# Minibinder variants against UDP-N-acetylmuramate--L-alanine ligase

The target is UDP-N-acetylmuramate--L-alanine ligase from Bacteroidota.

Target sequence: MDVNTLKSVYFIGAGGIGMSALVRYFLSKGKKVGGYDRTPSELTEKLIEEGAAIHYEESTELITDAFRDPATTLVVYTPAVPDTHKEFTYFRENGFEIHKRSQVLGMLTHAGKGLCVAGTHGKTTTSP

Starting binder sequence: SEESSEEEADLRLLMRNVAKELVLAAKKAAEEAGIEEMSEEELKAFYREKAKKFFPEPKQTERALEIVMEVAEEMQ

Backbone model:
């Protein structure tokens, strides 16, 4: 999946330094961002103020329409959330791409290689 | 813990990816202003302001700025 063509990113386990940094990154890129976290915190409340649609109740009914198209939605999860989580199960059963934080960072790194190629001269052939 | 170490490594990697974007953004801003390149002071101020939007905690902002300066040198 190409991170530049995504419209929405959904976080299962939005709290924590690493996940919140990704939330802010995608918000800054103009994506719709939502998610679930188990426990309200000062950090998650700040993310809501910044525009993330985060809720604290484990319910698939709280997933808004912005996050229901598997063709344009990336799901990011923390392994601390059990694989029996209702929202995780919903996304898995409905064909969404689900990745860990590290896998998403790998996708961003790959897209950044494209930026570097566009901004530099092609490498000249090494002369003998 | 290992989870905390992995989280720290992932944050640094995100900072490096953002840094590449900021270096290219500074080049574009200079081109749009009709100048060949910004002074070092102008670049540092540009990078700090942009990095603060992604990493607003002050220690993270300064760490991200350090990383941007490293990446800028690597991308010369």
């Amino acid at each position: 999946m190409d991170v530049n063509t995504l419209k929405s990113v959904y976080f299962i386990g939005a709290g924590g330094i690493g996940m919140s940094a990704l939330v802010r990154y995608f918000l800054s890129k103009g994506k719709k961002v939502g998610g679930y976290d188990r426990t309200p915190s000062e950090l998650t409340e700040k993310l809501i103020e910044e525009g993330a649609a985060i809720h604290y109740e484990e319910s698939t009914e709280l997933i808004t329409d912005a996050f229901r198209d598997p063709a344009t939605t990336l799901v990011v999860y923390t392994p601390a959330v059990p694989d029996t989580h209702k929202e995780f199960t919903y996304f898995r059963e409905n064909g969404f791409e689900i990745h860990k934080r590290s896998q998403v960072l790998g996708m961003l790194t790959h897209a950044g290689k494209g930026l570097c190629v566009a901004g530099t001269h092609g490498k000249t052939t090494t002369s003998p | 813990s290992e989870e905390s170490s992995e989280e720290e490594a992932d944050l640094r990697l995100l900072m490096r990816n953002v840094a590449k974007e900021l270096v290219l953004a500074a080049k574009k801003a200079a081109e749009e202003a009709g100048i060949e390149e910004m002074s070092e002071e102008e670049l540092k101020a540009f990078y700090r302001e942009k990095a603060k939007k992604f990493f607003p905690e002050p220690k993270q902002t300064e760490r991200a700025l350090e990383i941007v300066m490293e990446v800028a040198e690597e991308m010369q």

All structures and binding effects described here are computed predictions, and none comes from an experiment.

1. In silico, replacing binder asparagine 17 and glutamine 60 with leucines should raise affinity for the target. On the first helix, Leu17 gives up the asparagine's hydrogen bond to target Thr109, keeps target Leu108 and reaches target Tyr25. On the third helix, Leu60 rests against target Ile17, which glutamine only grazes. Both put nonpolar side chains on nonpolar surface, though this variant cannot divide the credit. Both enter the working design.

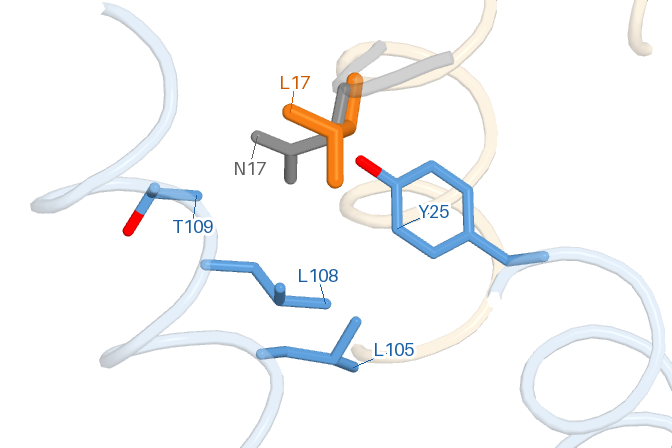
Asparagine 17 to leucine, with the old side chain in gray, the new one in orange, and target Tyr25, Leu105, Leu108 and Thr109 in blue. The close-ups each come from a single predicted structure, whose polar contacts are dashed; a bond that most other predictions lack is treated as absent in the text.

2. The leucine 11 to isoleucine variant shows improved predicted binding. Leu11, on the binder's first helix, touches target Ile17, whereas Ile11 reaches target Gly18 as well. Isoleucine branches closer to the backbone, which may fit the surface beside the glycine better. Binder Leu14 loses contact with target Leu22, but the replacement is carried forward.

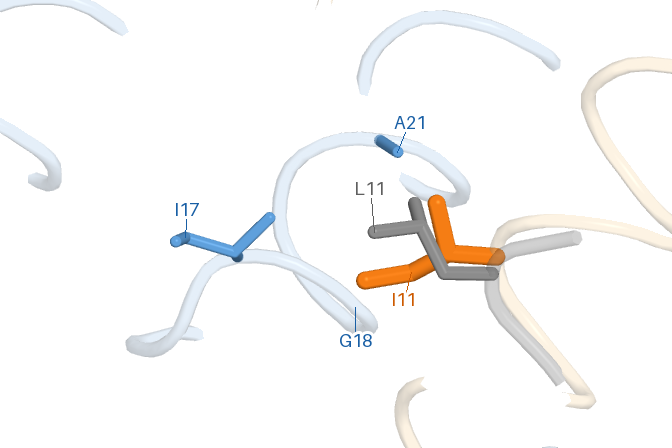
Leucine 11 to isoleucine, with target Ile17, Gly18 and Ala21.

3. Reverting leucine 17 to asparagine diminishes predicted affinity versus the working design. Binder Asn17 still meets target Leu108 and adds hydrogen bonds to target Thr109, including to its backbone. Those bonds apparently do not repay the cost of placing a polar amide on a largely nonpolar patch. Tested in isolation, leucine is favored, and it stays.

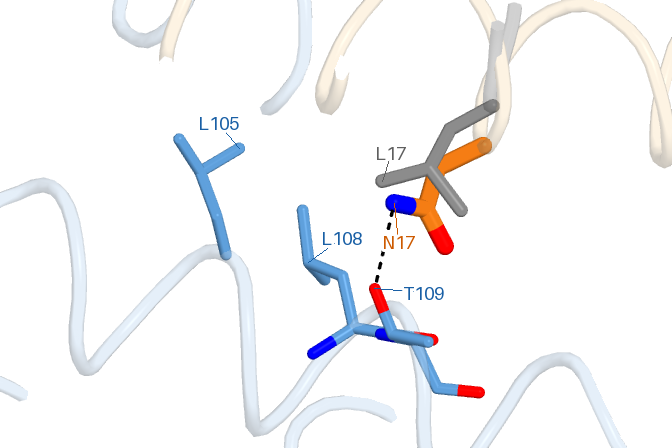
Leucine 17 to asparagine, with target Leu105, Leu108 and Thr109.

4. Isoleucine 11 to valine with lysine 28 to arginine is a non-event for predicted binding. The smaller Val11 keeps target Ile17 but loses target Gly18, and binder position 28, far along the first helix, makes no lasting contact with either side chain. A smaller branched residue seems tolerable at position 11. Neither replacement is kept.

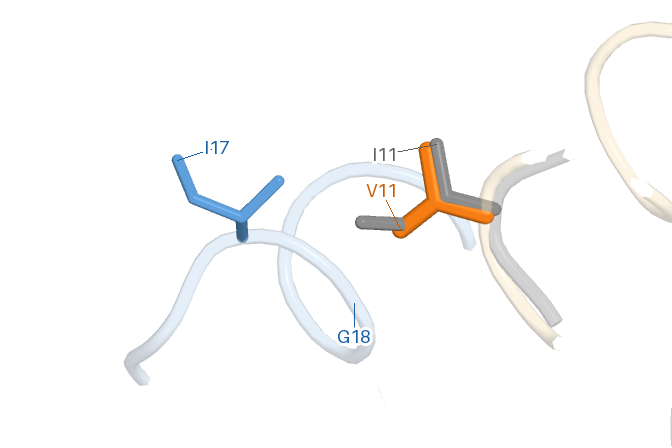
Isoleucine 11 to valine, with target Ile17 and Gly18.

5. Binding-wise, the variant combining leucine 13 to tyrosine and glutamate 21 to serine is predicted to be severely impaired. Both lie on the binder's first helix. Tyr13 turns marginal contacts into a firmer one with target Leu105 and a hydrogen bond to target Thr109. The short, neutral Ser21, however, loses the glutamate's hydrogen bond to target Tyr25 and salt bridge to target Lys29, and the binder shifts. Those losses are a plausible cause, but the tyrosine may contribute.

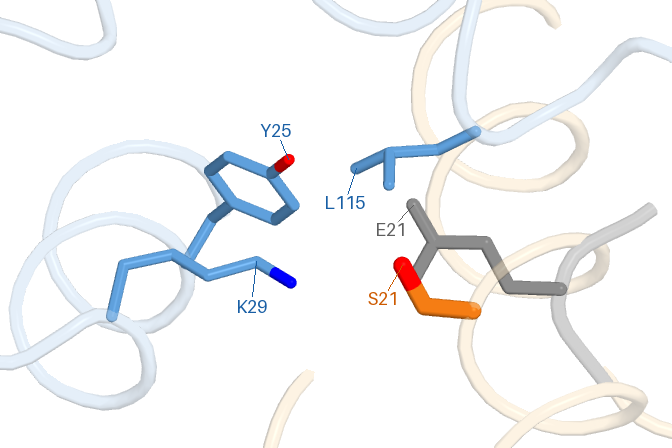
Glutamate 21 to serine, with target Tyr25, Lys29 and Leu115.

6. In silico, leucine 17 to phenylalanine should lower affinity for the target. The ring touches target Tyr25 and Thr109 in addition to Leu108, but binder Leu14, about a helical turn away, loses its own contact with that tyrosine. The larger side chain may crowd its neighbor, suggesting that size matters here alongside nonpolar character. Leu17 remains.

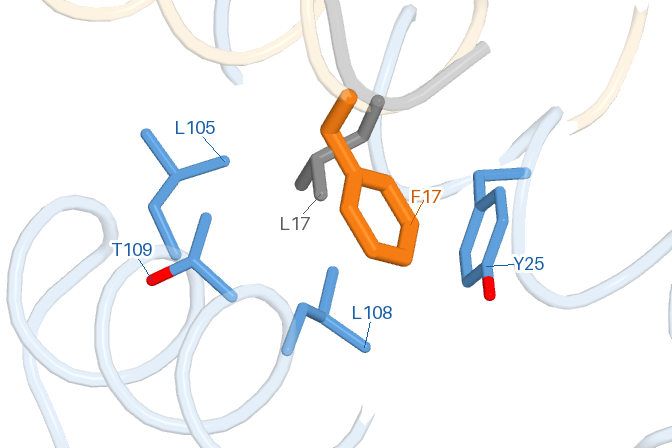
Leucine 17 to phenylalanine, with target Tyr25, Leu105, Leu108 and Thr109.

7. The leucine 24 to asparagine variant shows essentially unchanged predicted binding. In the working design this position on the first helix has no persistent contact with the target, and asparagine creates none. That probably explains why a switch from nonpolar to polar matters so little. Leu24 is retained.

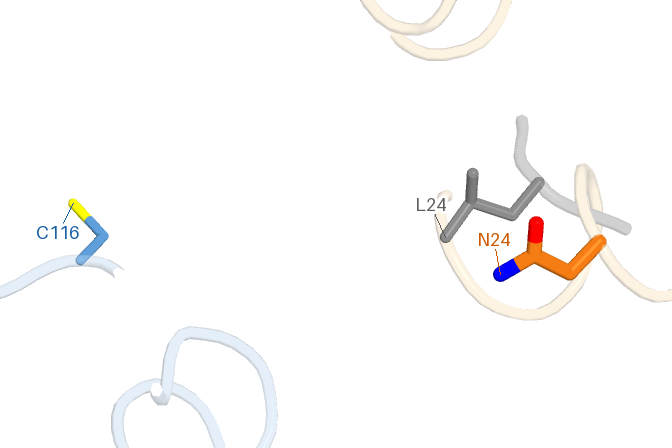
Leucine 24 to asparagine, with target Cys116.

8. With glutamate 7 to glutamine and alanine 25 to threonine, computed affinity is diminished versus the working design. Glu7, early in the binder's first helix, hydrogen-bonds to the backbone of target Gly18 and lies against target Arg101. Gln7 still touches the glycine but loses both the bond and the arginine. Binder position 25 stays clear of the target, so the lost negative charge is the likelier cause, although it is not isolated. The pair is dropped.

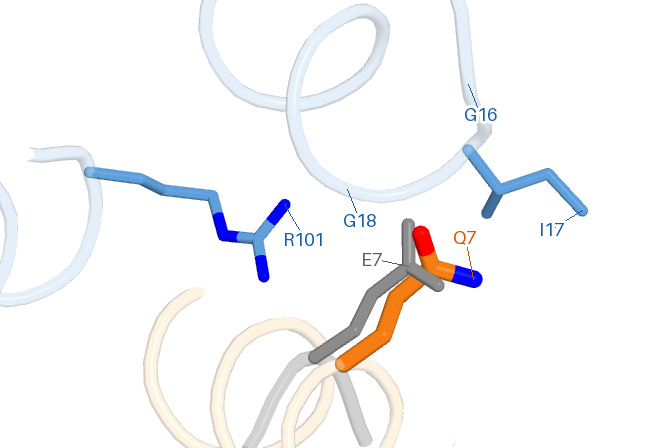
Glutamate 7 to glutamine, with target Gly16, Ile17, Gly18 and Arg101.

9. Glutamate 7 to asparagine is a large loss for predicted binding. Binder Asn7 forms a hydrogen bond to target Arg101 but no longer reaches target Gly18. Asparagine is both shorter than glutamate and neutral, and the site appears to prefer a carboxylate long enough to meet the glycine backbone while staying near the arginine. Glu7 stays.

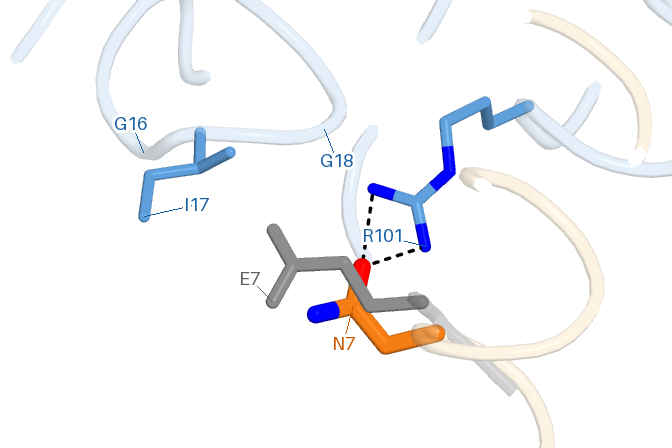
Glutamate 7 to asparagine, with target Gly16, Ile17, Gly18 and Arg101.

10. The variant with lysine 28 to methionine and proline 56 to glutamine is strongly impaired in modelled binding. Binder Met28 picks up target His121. In the loop after the binder's second helix, Gln56 keeps the proline's contact with target Arg24 and adds hydrogen bonds to it and to target Glu50. The binder also settles differently on the target. The added contacts do not explain the decline; losing proline's rigidity might, though either replacement could be responsible.

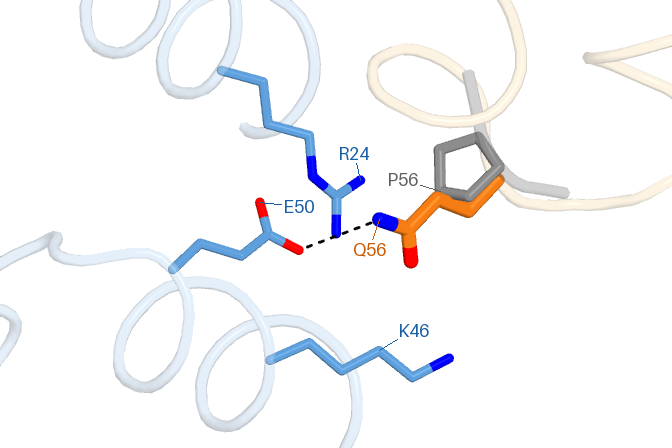
Proline 56 to glutamine, with target Arg24, Lys46 and Glu50.

11. In silico, glutamate 21 to isoleucine should sharply lower affinity for the target. Binder Ile21 still leans on target Tyr25 but can neither hydrogen-bond to it nor pair with the charge of target Lys29. Farther away, binder Glu7 loosens against target Gly18 and Arg101. This single replacement suggests that nonpolar contact cannot stand in for the carboxylate of Glu21, which is kept.

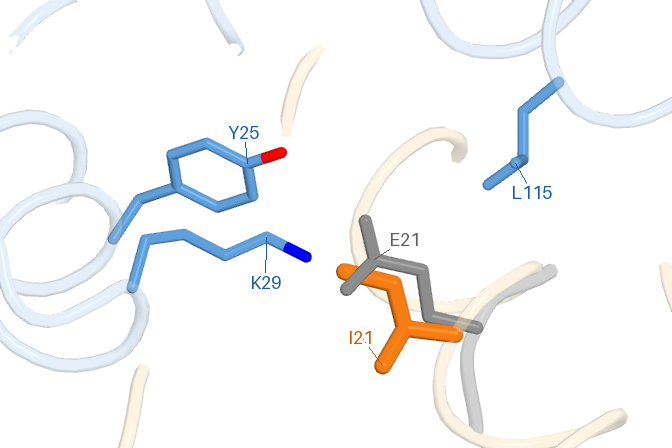
Glutamate 21 to isoleucine, with target Tyr25, Lys29 and Leu115.

12. The variant pairing glutamate 6 to tryptophan with aspartate 10 to tyrosine shows greatly reduced predicted binding. On the binder's first helix, Glu6 only brushes target Arg101 and Ser102, and Trp6 finds no stable partner. Tyr10 gains a hydrogen bond to the backbone of target Gly18 but gives up the aspartate's salt bridge to Arg101 and contact with Ser102. Binder Glu7 now pairs with that arginine, apparently without making up the difference. Neither replacement is adopted.

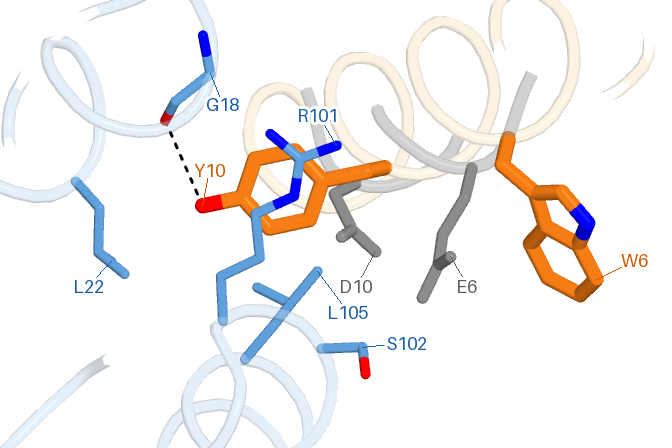
Aspartate 10 to tyrosine and glutamate 6 to tryptophan, with target Gly18, Leu22, Arg101, Ser102 and Leu105.

13. Proline 56 to glutamate leaves expected affinity far below that of the working design. Binder Glu56 stays against target Arg24 and forms salt bridges with it and target Lys46, while binder Glu21 loses its hydrogen bond to target Tyr25. As with glutamine here, new polar contacts accompany a poorer result. Proline may hold the loop in a shape that supports the rest of the interface, and it is retained.

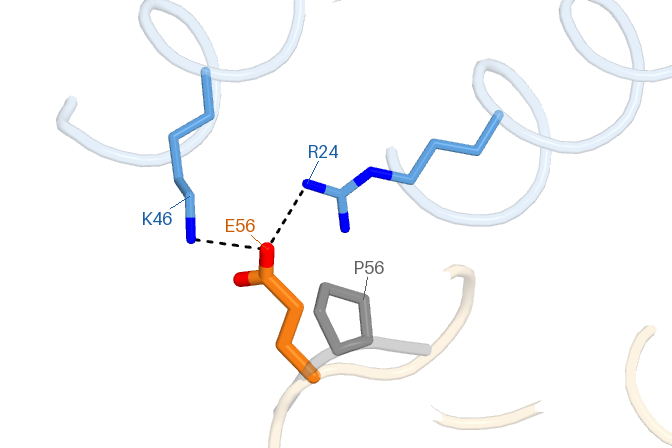
Proline 56 to glutamate, with target Arg24 and Lys46.

14. Lysine 28 to threonine makes no real difference to predicted binding. Neither side chain engages the target in a sustained way, just as arginine does not, so this binder position seems to contribute little. The working design keeps Lys28.

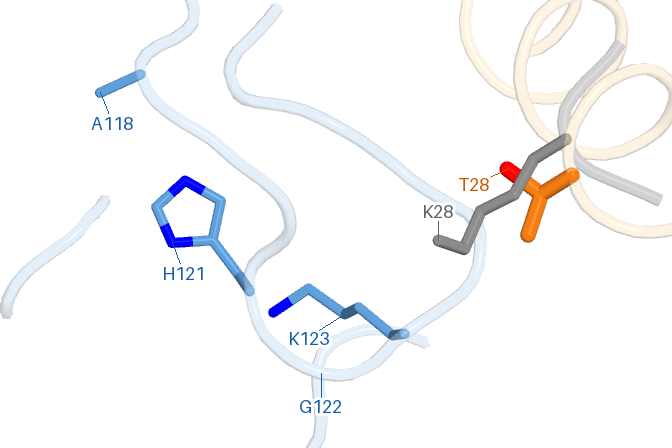
Lysine 28 to threonine, with target Ala118, His121, Gly122 and Lys123.

15. Binding-wise, the variant with leucine 24 to isoleucine and leucine 60 to aspartate is predicted to be heavily impaired. Binder position 24 remains out of contact. Asp60 only skims target Ile17, where leucine sits snugly, and binder Glu7 fits less closely against target Gly18. A charge beside the nonpolar isoleucine is the more likely problem, given that position 24 tolerates asparagine, but the effects are not separated. Both leucines stay.

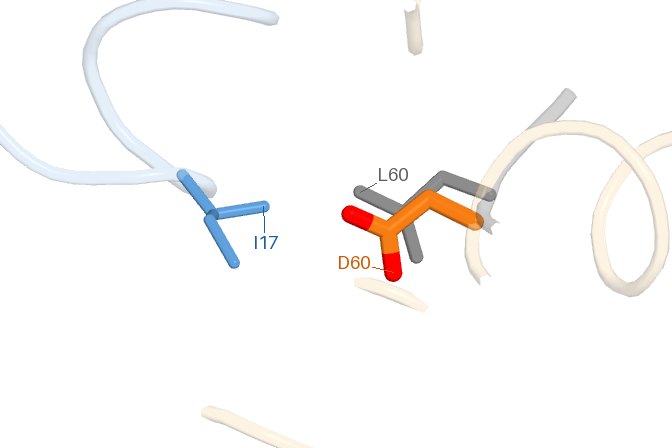
Leucine 60 to aspartate, with target Ile17.

16. In silico, aspartate 10 to tyrosine alone should lower affinity for the target. The ring touches target Gly18, Arg101 and Leu105, but the salt bridge is gone and the binder moves. Binder Glu7 loosens against Gly18 and Arg101, and binder Leu14 leaves target Tyr25. Lost charge and added bulk probably both count. The drop is smaller than in variant 12, suggesting that Trp6 adds a cost there.

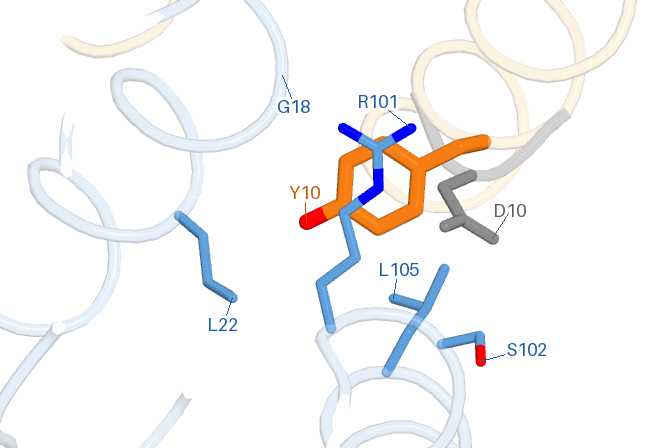
Aspartate 10 to tyrosine, with target Gly18, Leu22, Arg101, Ser102 and Leu105.

17. The phenylalanine 54 to leucine variant shows improved computed binding. On the binder's second helix, Phe54 spans target Arg24, Tyr25 and Ser28, whereas Leu54 meets only Arg24. The contacts alone do not account for the gain, although a smaller side chain may let the helices sit together more comfortably. Leu54 joins the working design.

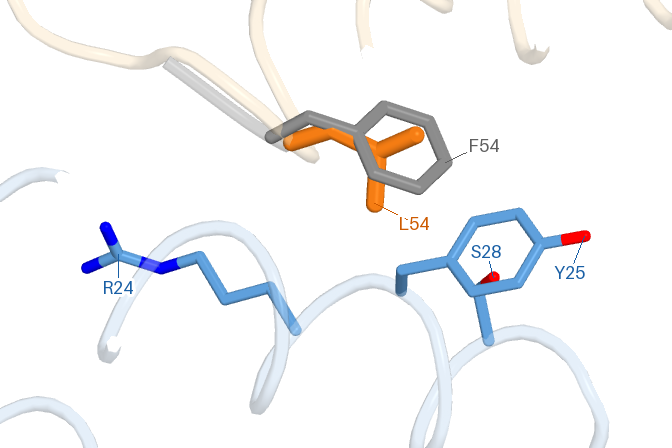
Phenylalanine 54 to leucine, with target Arg24, Tyr25 and Ser28.

18. With glutamate 7 to glutamine and glutamate 21 to tyrosine, predicted affinity is much diminished versus the working design. This time binder Gln7 preserves the glutamate's contacts with target Gly18 and Arg101. Binder Tyr21 lies against target Lys29 and Leu115, losing the salt bridge and all contact with target Tyr25. Binder Leu24 also reaches Leu115. The losses point to position 21, in line with variant 11, but neutralizing position 7 may add to the cost. Both glutamates remain.

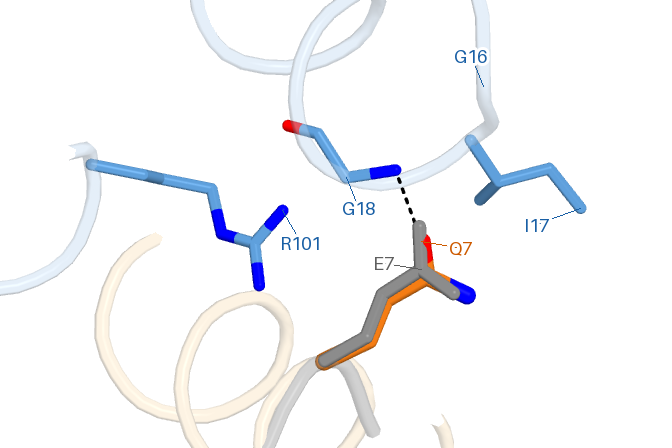
Glutamate 7 to glutamine, with target Gly16, Ile17, Gly18 and Arg101.

19. Aspartate 10 to glutamine is a loss for modelled binding. Binder Gln10 keeps target Ser102 and Leu105 but offers target Arg101 a neutral hydrogen bond in place of a salt bridge. Binder Glu7 takes up the charge pairing without rescuing the variant. Together with the tyrosine result, this suggests that the charge is best supplied from position 10, and Asp10 stays.

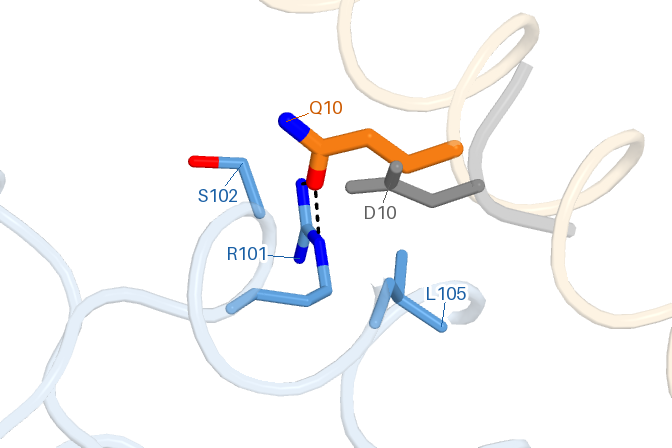
Aspartate 10 to glutamine, with target Arg101, Ser102 and Leu105.

The best design overall is variant 17, which carries leucine 11 to isoleucine, asparagine 17 to leucine, phenylalanine 54 to leucine and glutamine 60 to leucine. It is predicted to bind far better than the starting design, and its interface is modelled with confidence.

Final binder sequence: SEESSEEEADIRLLMRLVAKELVLAAKKAAEEAGIEEMSEEELKAFYREKAKKLFPEPKLTERALEIVMEVAEEMQ

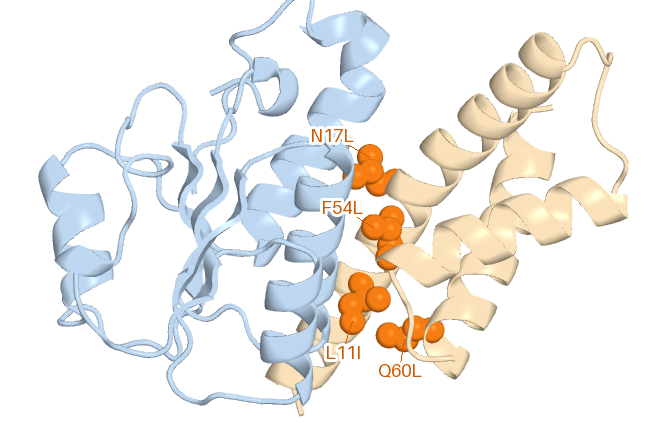
The whole final complex, with the target in pale blue, the binder in pale orange and the side chains that differ from the start as orange spheres.

Against this target, the predictions favor a first helix with a nonpolar stripe flanked by acidic residues. At one end, binder Glu7 reaches the backbone of target Gly18 and binder Asp10 pairs with target Arg101. At the other, binder Glu21 engages target Tyr25 and Lys29. Between them, binder Ile11, Leu13, Leu14, Leu17 and Val18 cover target Ile17, Ala21, Tyr25, Leu105 and Leu108.

Medium-sized aliphatic side chains fare best where they are compared: isoleucine over leucine at binder position 11, leucine over asparagine or phenylalanine at 17, and leucine over phenylalanine at 54. Proline is favored at loop position 56, beside target Arg24. Leucine at 60 has weaker support, since it is never tested alone and is not among the final model's contacts. Positions 24 and 28 appear more tolerant.

The predictions argue against removing the charge at binder position 7, 10 or 21, placing aromatic rings at 10 or 17, and trading Leu17 or Pro56 for polar side chains, even when these add hydrogen bonds or salt bridges.